Side-chain changes in a nanobody directed at a Euryhalocaulis NUDIX hydrolase

The target is a NUDIX hydrolase from Euryhalocaulis: MADADEGYLMLETVKQLWPTREKLTGPAITQAGVIPYAVKDGVAVYLLVTSRRTGRWIFPKGGCDAGESAPECAAREAREEAGVEGEVTGPAVGFYRDRKVHPMRRKLIEVAMYPLRVSEQLEDWPEKDERQRHWATLEEARKLLTTPGLFELVERAEEHILAAHEASGAGHQA

The starting nanobody, numbered sequentially along its chain, is: EVQLVESGGGVVQPGGSLRLSCVASRISDSYTSMAWYRQTPGNQRDWLATINAIGITEYADSVKGRFTVSRDNAKNTVYLQMNSLRPEDTALYYCRDIVGQYWGQGTLVTVSS

Folding the sequences together gives this model.
């Protein structure tokens, strides 16, 4: 029990013991996703998009192209799905799992999530007519994000984002 | 339960202006994102503009440059300033709390000579 008294270790153990998912075919497909953010007046906001099939609020994500790193993939998906450009500002904050419904079969995906500081918001982008986008505070994201594990990644990202913003001092030194 | 009350609709000539208001009753969360829609008889509601809790806005192409959304969080109020109005802007205008998915009752705008 000494090795398992950390919150993360207990959570992982309970996770593996509790939900027995129905068996899905094959290993999980790894994708890259992005948590696009901005900080305005000391408040972080996050750019969410709707999924194309179900209309659920999620973050931009997709499979990486050949030769593309996961951070590069995350940035490309942000532009394609949400119409934003910026800089990936850290390593993946974590992963979440979701189900991708393909016409022929269901697959489990695992998405590594990267924080991206938005520097430009485009008025036209590839998936504008297929997805809504919405800038949400953490409180709004808590209510909108229903995929298990996804909101917790935003929570984790916010702690890092706000700490980095405070340390920069750019907005406070004027 | 949250109630949204739109006001400021009326009759105006083409080229005129109106300012719509949306007051949220019993909303305690001033960080709620709000949107404006409009509807003509027999049609779906069309999205016009959204403003998030910290003032970031987005507009439909049909109204960009003519309509401006703004908010006063101290009053729990969101505004739609409509300029250069055209007859095709005649509609029932609604505000919506996107997070809670609540609608107001609507306010009628008529643009006619």
């Amino acid at each position: 029990m000494a090795d398992a008294d950390e919150g993360y270790l207990m959570l992982e153990t309970v996770k593996q013991l509790w939900p027995t998912r129905e068996k899905l075919t094959g290993p999980a497909i790894t994708q890259a996703g992005v948590i696009p953010y901005a900080v305005k007046d000391g408040v972080a906001v996050y750019l969410l998009v709707t999924s194309r099939r179900t209309g659920r609020w999620i973050f931009p994500k997709g499979g990486c192209d050949a030769g593309e790193s996961a951070p590069e993939c995350a940035a490309r998906e942000a532009r394609e799905e949400a119409g934003v450009e910026g800089e990936v500002t850290g390593p993946a904050v974590g992963f979440y799992r979701d189900r991708k419904v393909h016409p022929m079969r269901r697959k489990l995906i695992e998405v590594a999530m990267y924080p991206l500081r938005v520097s430009e918001q485009l008025e036209d982008w590839p998936e504008k007519d297929e997805r809504q986008r919405h800038w949400a505070t953490l409180e709004e994201a808590r209510k909108l994000l229903t995929t298990p594990g996804l909101f917790e990644l935003v929570e984790r990202a916010e702690e890092h984002i706000l700490a980095a913003h405070e340390a920069s001092g750019a907005g406070h030194q004027a | 339960e949250v109630q949204l009350v739109e006001s400021g609709g009326g009759v105006v000539q083409p080229g005129g202006s109106l300012r719509l208001s949306c007051v949220a009753s019993r909303i305690s969360d001033s960080y709620t994102s709000m949107a404006w829609y409009r509807q003509t008889p027999g049609n779906q509601r069309d999205w016009l503009a959204t403003i998030n809790a910290i003032g970031i806005t987005e507009y439909a192409d049909s109204v960009k440059g003519r309509f401006t959304v703004s908010r006063d969080n101290a009053k729990n109020t969101v505004y739609l300033q409509m300029n250069s109005l055209r007859p095709e802007d005649t509609a029932l205008y609604y505000c919506r709390d996107i997070v809670g998915q609540y609608w107001g009752q609507g306010t009628l705008v008529t643009v006619s000579s």

Every statement about binding here rests on the assessment of predicted structures, so neither structures nor outcomes are measured.

Y31D+T50I+G55E+I98G is expected to weaken binding relative to the starting design, which remains the template. The changes span all three CDR loops of the binder and add two acidic side chains. Neither molecule can be placed reliably on the target, so contacts cannot explain the difference.

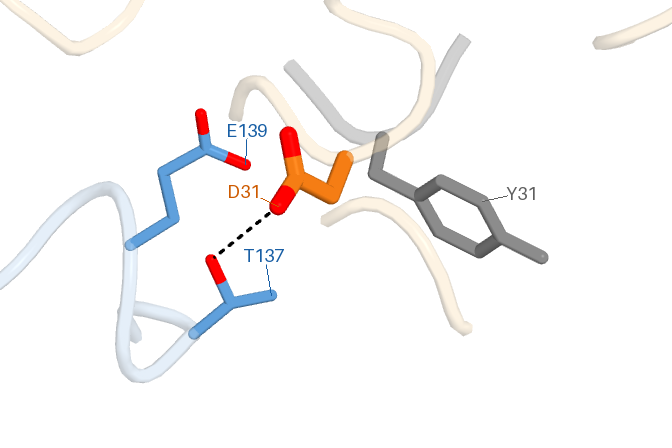
Y31D near target Thr137 and Glu139, with the old binder laid onto the new pose, the old side chain gray, the new one orange and target residues blue. Dashes in these pictures mark polar contacts in a single prediction; only those that persist from model to model count as bonds in the text.

Swapping in T50H+E58V is predicted to leave the nanobody a weaker binder, and the template stays. Within CDR2, a small hydroxyl side chain becomes a ring and an acid becomes hydrophobic, but again there is no dependable pose to interpret.

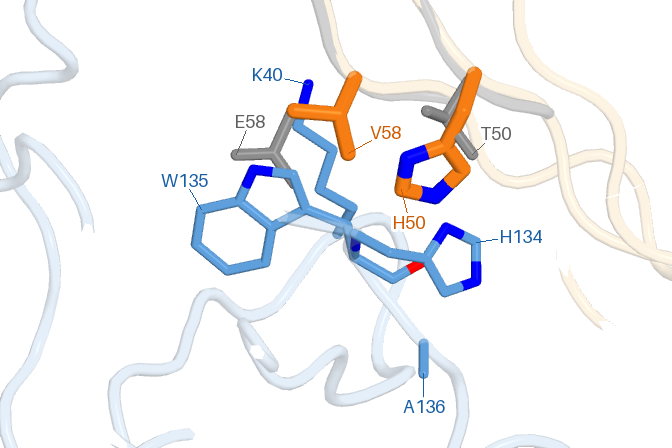
T50H+E58V near target Lys40, His134 and Trp135, with the old binder laid onto the new pose.

S28D+I56M on the binder sends predicted binding sharply up, and this variant becomes the template. A well-defined pose now appears, in which Met56 of CDR2 rests against target Lys40, Val45 and Trp135. Flexible, nonpolar methionine plausibly suits a surface made of a lysine's aliphatic stem, a valine and an indole ring. Asp28 in CDR1 makes no lasting contact, although the two changes are not tested apart.

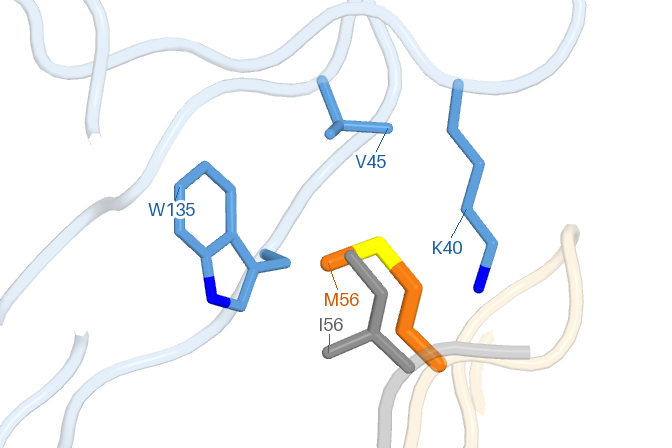
I56M beside target Lys40, Val45 and Trp135.

The T32N+I54W variant is classed as strongly reducing predicted affinity and is set aside. In the template, binder Thr32 only grazes target Glu140, while binder Ile54 lies against target Lys40, Val43 and Val45. The variant has no reliable pose, perhaps because tryptophan is too bulky for the patch that isoleucine covers.

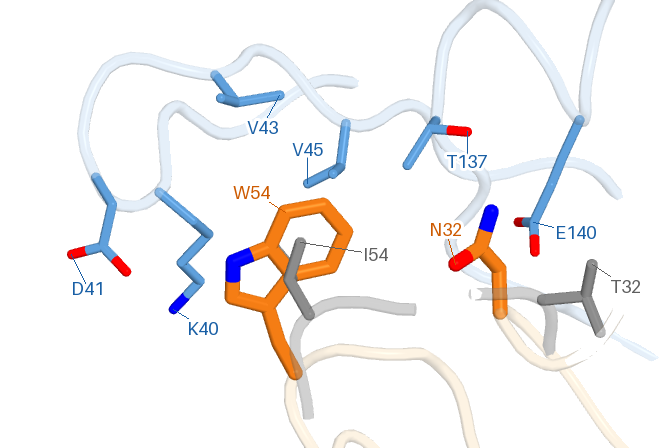
T32N+I54W with target Lys40, Val43, Val45 and Glu140.

For D29G+M34V+I54L+E58N, the computed verdict is a gain, and all four changes enter the template. Binder positions 29 and 34 make no stable contact before or after. Leu54 keeps the packing on target Lys40 and Val43, gives up Val45, and adds a backbone hydrogen bond to Lys40. Asn58 still lies against target Arg133, but trades the glutamate's salt bridge for hydrogen bonds to Arg133 and Gln121.

Elsewhere, binder Trp47 now meets target Gln132, and binder Thr50 hydrogen-bonds to the backbone of target Arg133 while touching His134. The gain may therefore reflect better seating along this stretch of the target, with no single change isolated as its cause.

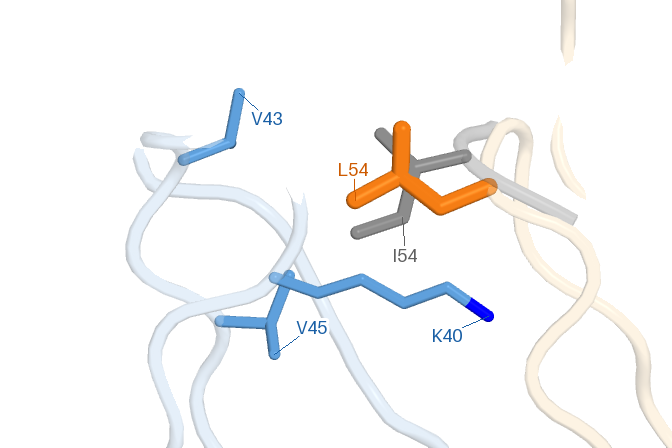
I54L beside target Lys40, Val43 and Val45.

With T50E+I98V, the modelled complex seems much more loosely bound, and the template is kept. Binder Glu50 hydrogen-bonds to target His134 but lacks the threonine's bond to the Arg133 backbone. In CDR3, Ile98 reaches target Trp57 and His134, whereas the shorter valine reaches only His134. The pose also shifts, parting binder Trp47 from target Gln132. Side-chain length may matter at both positions.

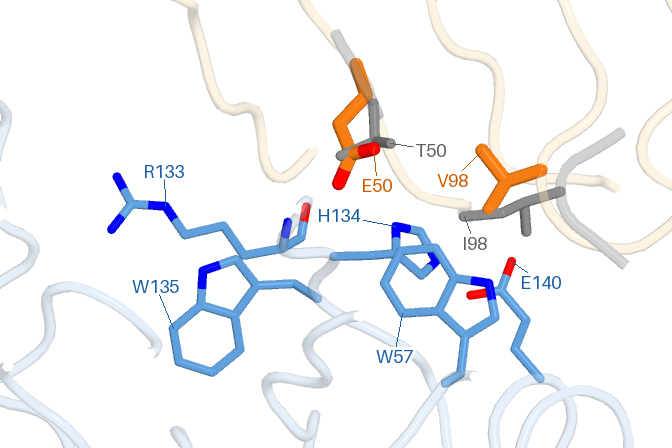
T50E+I98V with target Trp57, Arg133 and His134.

T50S+I51Y+L54F+T57N is expected to weaken binding greatly and is not retained. Binder Ile51 and Thr57 only brush the target, but Thr50 and Leu54 each supply packing and a hydrogen bond. No trustworthy pose remains. Losing the threonine's methyl group or crowding CDR2 with two aromatic rings could each contribute.

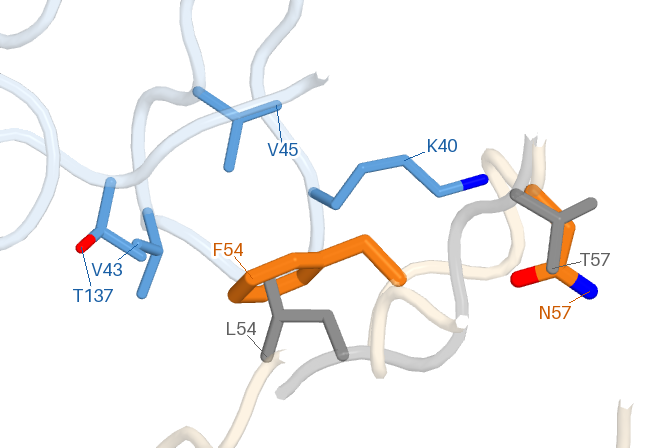
L54F+T57N with target Lys40, Val43, Val45 and Thr137.

Introducing T50N+I51R+L54T+I98G is predicted to make the nanobody a far weaker binder, so the template stands. The variant cannot be positioned with confidence. Glycine removes the side chain that meets target Trp57 and His134, and threonine offers target Lys40 and Val43 less nonpolar surface than leucine, so lost packing is a reasonable inference.

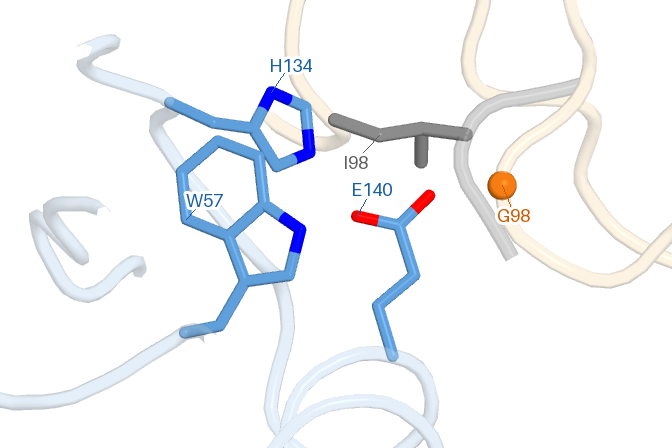
I98G near target Trp57, His134 and Glu140, with the variant laid onto the template's pose.

L54M+V99F takes predicted binding far below that of the template and is discarded. Val99 of CDR3 sits against Glu140, Lys143 and Leu144 on a target helix, where a phenyl ring may not fit. The variant's pose is uncertain, however, and the replacement of binder Leu54 may also contribute.

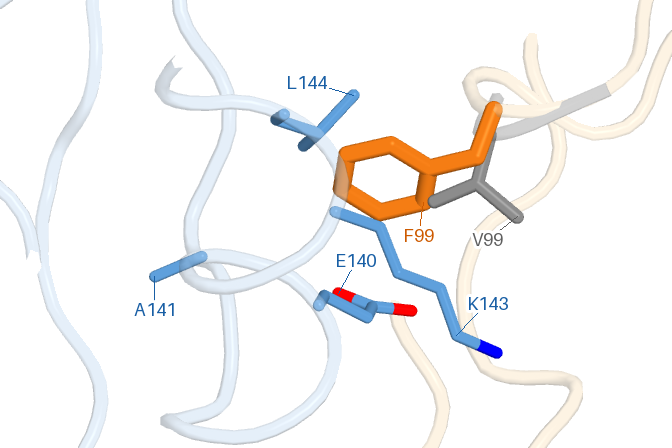
V99F near target Glu140, Lys143 and Leu144, with the variant laid onto the template's pose.

The S33F+I98T variant is classed as greatly lowering computed affinity and is not carried forward. In the template, Ser33 of CDR1 hydrogen-bonds to target Glu140, which a phenylalanine side chain cannot do. Threonine at binder position 98 brings a smaller, more polar group to target Trp57 and His134. Either change could explain why no clear pose emerges.

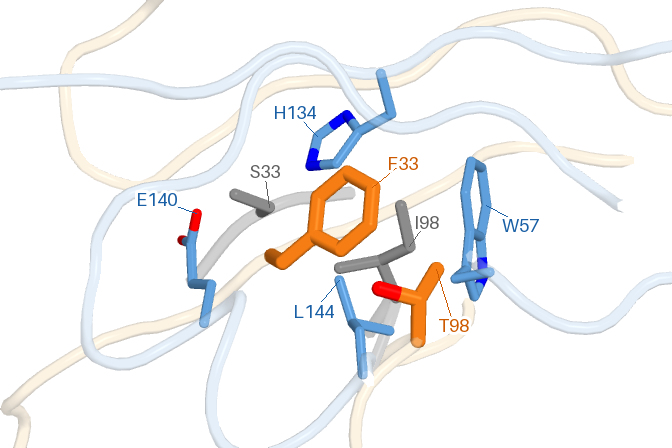
S33F+I98T with target Trp57, His134, Glu140 and Leu144.

For N52D+V99Y, the predicted verdict is a large loss, leaving the template unchanged. Binder Asn52 lies on target Trp135 and hydrogen-bonds to its backbone. Aspartate has a similar shape but adds charge and lacks the amide's donor group, while tyrosine again puts a ring where Val99 meets the target helix. Without a reliable pose, both explanations remain tentative.

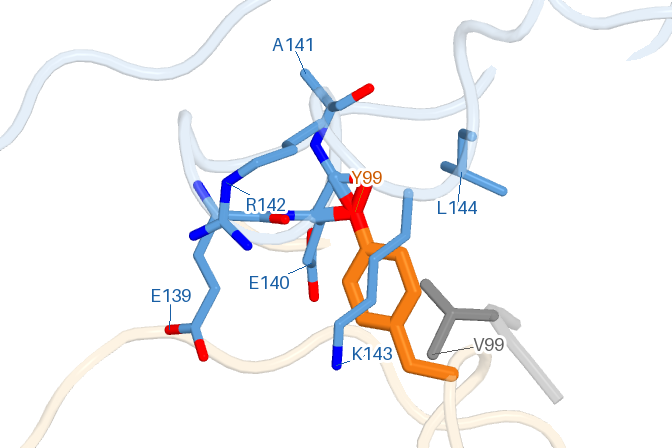
V99Y beside target Glu140, Lys143 and Leu144.

With L54F+N58K, the complex seems far less tightly bound in the prediction, and neither change is kept. The pose becomes ill-defined. Lysine would place a positive charge near target Arg133, where binder Asn58 forms a hydrogen bond, and phenylalanine may fit target Lys40 and Val43 less well than leucine does.

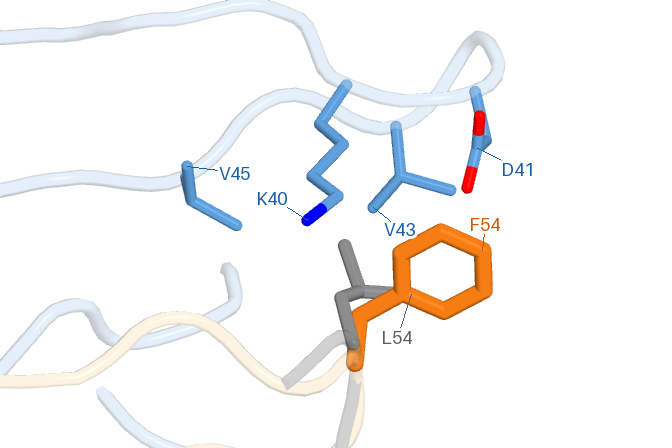
L54F near target Lys40, Val43 and Val45, with the variant laid onto the template's pose.

S30K+T32I is expected to improve binding, and the variant becomes the template. Neither CDR1 position holds a steady contact with the target before or after. Elsewhere, binder framework residue Tyr37 gains packing against target Gln132, while binder Asn58 loses its hydrogen bond to target Arg133. These contacts do not clearly explain the gain, which may arise indirectly through loop conformation.

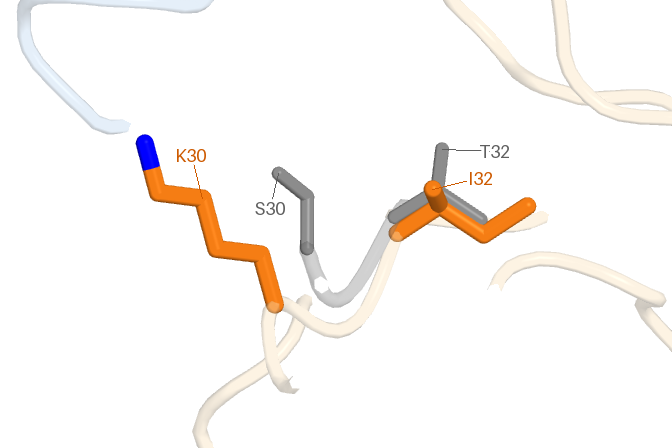
S30K+T32I, with no target residue close enough to be drawn.

Swapping in S33D+T50V is predicted to give a much weaker binder, so the template is retained. Aspartate would confront target Glu140 with a like charge in place of the serine's hydrogen bond. Valine mimics the shape of binder Thr50 but has no hydroxyl to offer the backbone of target Arg133. The variant has no dependable pose, so both reasons are inferred from the template.

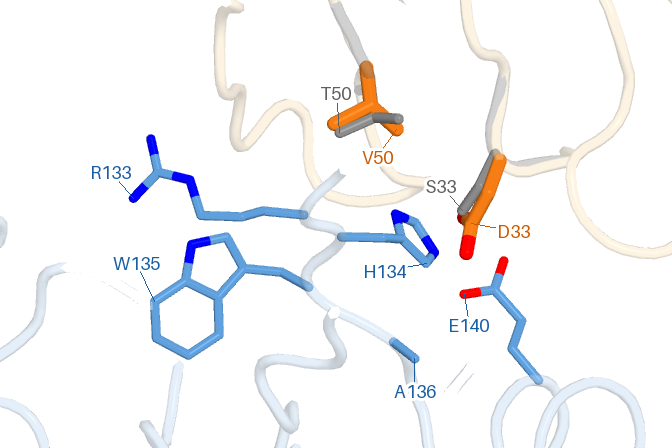
S33D+T50V near target Arg133, His134 and Glu140, with the variant laid onto the template's pose.

T57Y+N58D on the binder brings predicted binding steeply down and is rejected. Locally the contacts look favorable: Tyr57 makes a backbone hydrogen bond to target Gln121, where threonine merely skims target Trp135, and Asp58 adds a salt bridge to target Arg133. However, binder Tyr37 loses its hydrogen bond and packing with target Gln132, and binder Thr50 loses its bond to the Arg133 backbone. These losses appear to outweigh the new contacts.

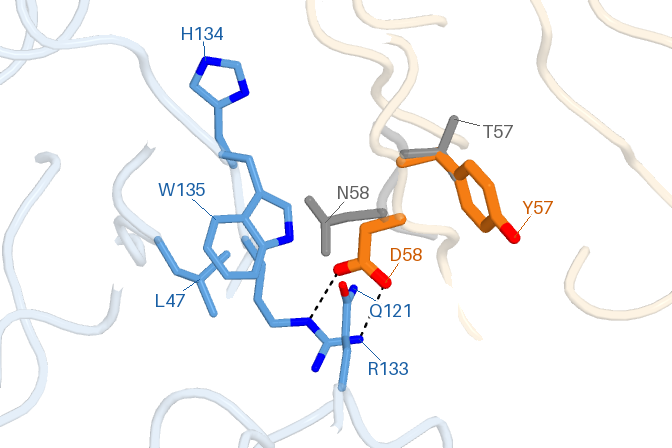
T57Y+N58D with target Gln121, Arg133 and Trp135.

The S33A+I98F variant is classed as strongly reducing modelled affinity and is not adopted. Binder Ala33 touches target Glu140 without the serine's hydrogen bond, while Phe98 still meets target Trp57 and His134. Binder Ala53 gains a backbone hydrogen bond to Glu140 and binder Leu54 reaches target Thr137, but binder Arg26 nears the like-charged target Lys143. The Tyr37 contacts and the Thr50 hydrogen bond are lost again, suggesting that the binder sits less favorably.

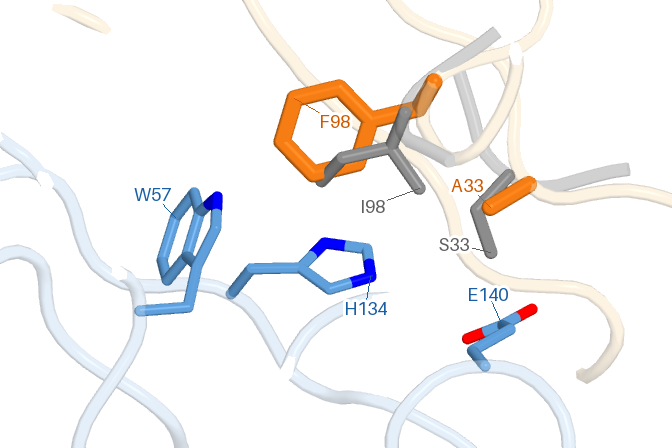
S33A+I98F with target Trp57, His134 and Glu140.

The best design overall carries S28D+D29G+S30K+T32I+M34V+I54L+I56M+E58N. It has a confidently modelled interface and is predicted to bind far better than the starting nanobody.

Its sequence is: EVQLVESGGGVVQPGGSLRLSCVASRIDGKYISVAWYRQTPGNQRDWLATINALGMTNYADSVKGRFTVSRDNAKNTVYLQMNSLRPEDTALYYCRDIVGQYWGQGTLVTVSS

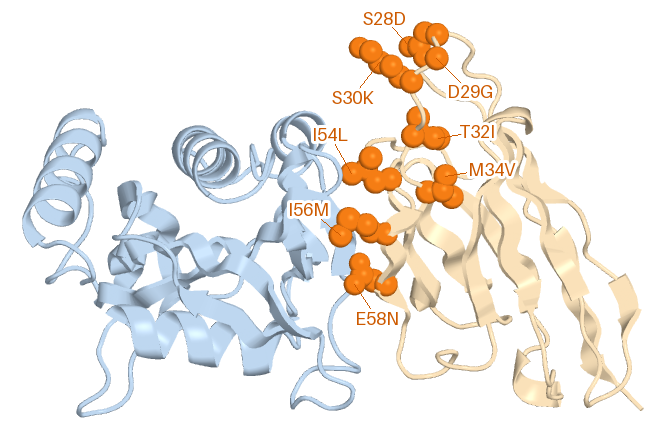
The final complex, with the target pale blue, the binder pale orange and side chains that differ from the start as orange spheres.

Against this target, the predictions favor a binder with medium-sized, non-aromatic hydrophobic side chains at three patches. These are Leu54 and Met56 against the target surface of Lys40, Val43, Val45 and Trp135, Ile98 against target Trp57 and His134, and Val99 against the target helix at Glu140, Lys143 and Leu144. They also favor compact hydrogen-bonding residues: Ser33 for target Glu140, and Thr50 and Asn52 for the backbone of target Arg133 and Trp135, with a neutral Asn58 beside Arg133. The binder's framework completes the interface, with Tyr37 and Trp47 on target Gln132 and Asp61 in a salt bridge with target Lys128.

The predictions disfavor variants with aromatic rings at binder positions 33, 54, 98 or 99, smaller residues at 98, acids at 33 or 52, or any tested replacement of Thr50. A new salt bridge does not appear to compensate for losing the Tyr37 and Thr50 hydrogen bonds. Because every variant combines changes, these preferences at individual positions remain inferences.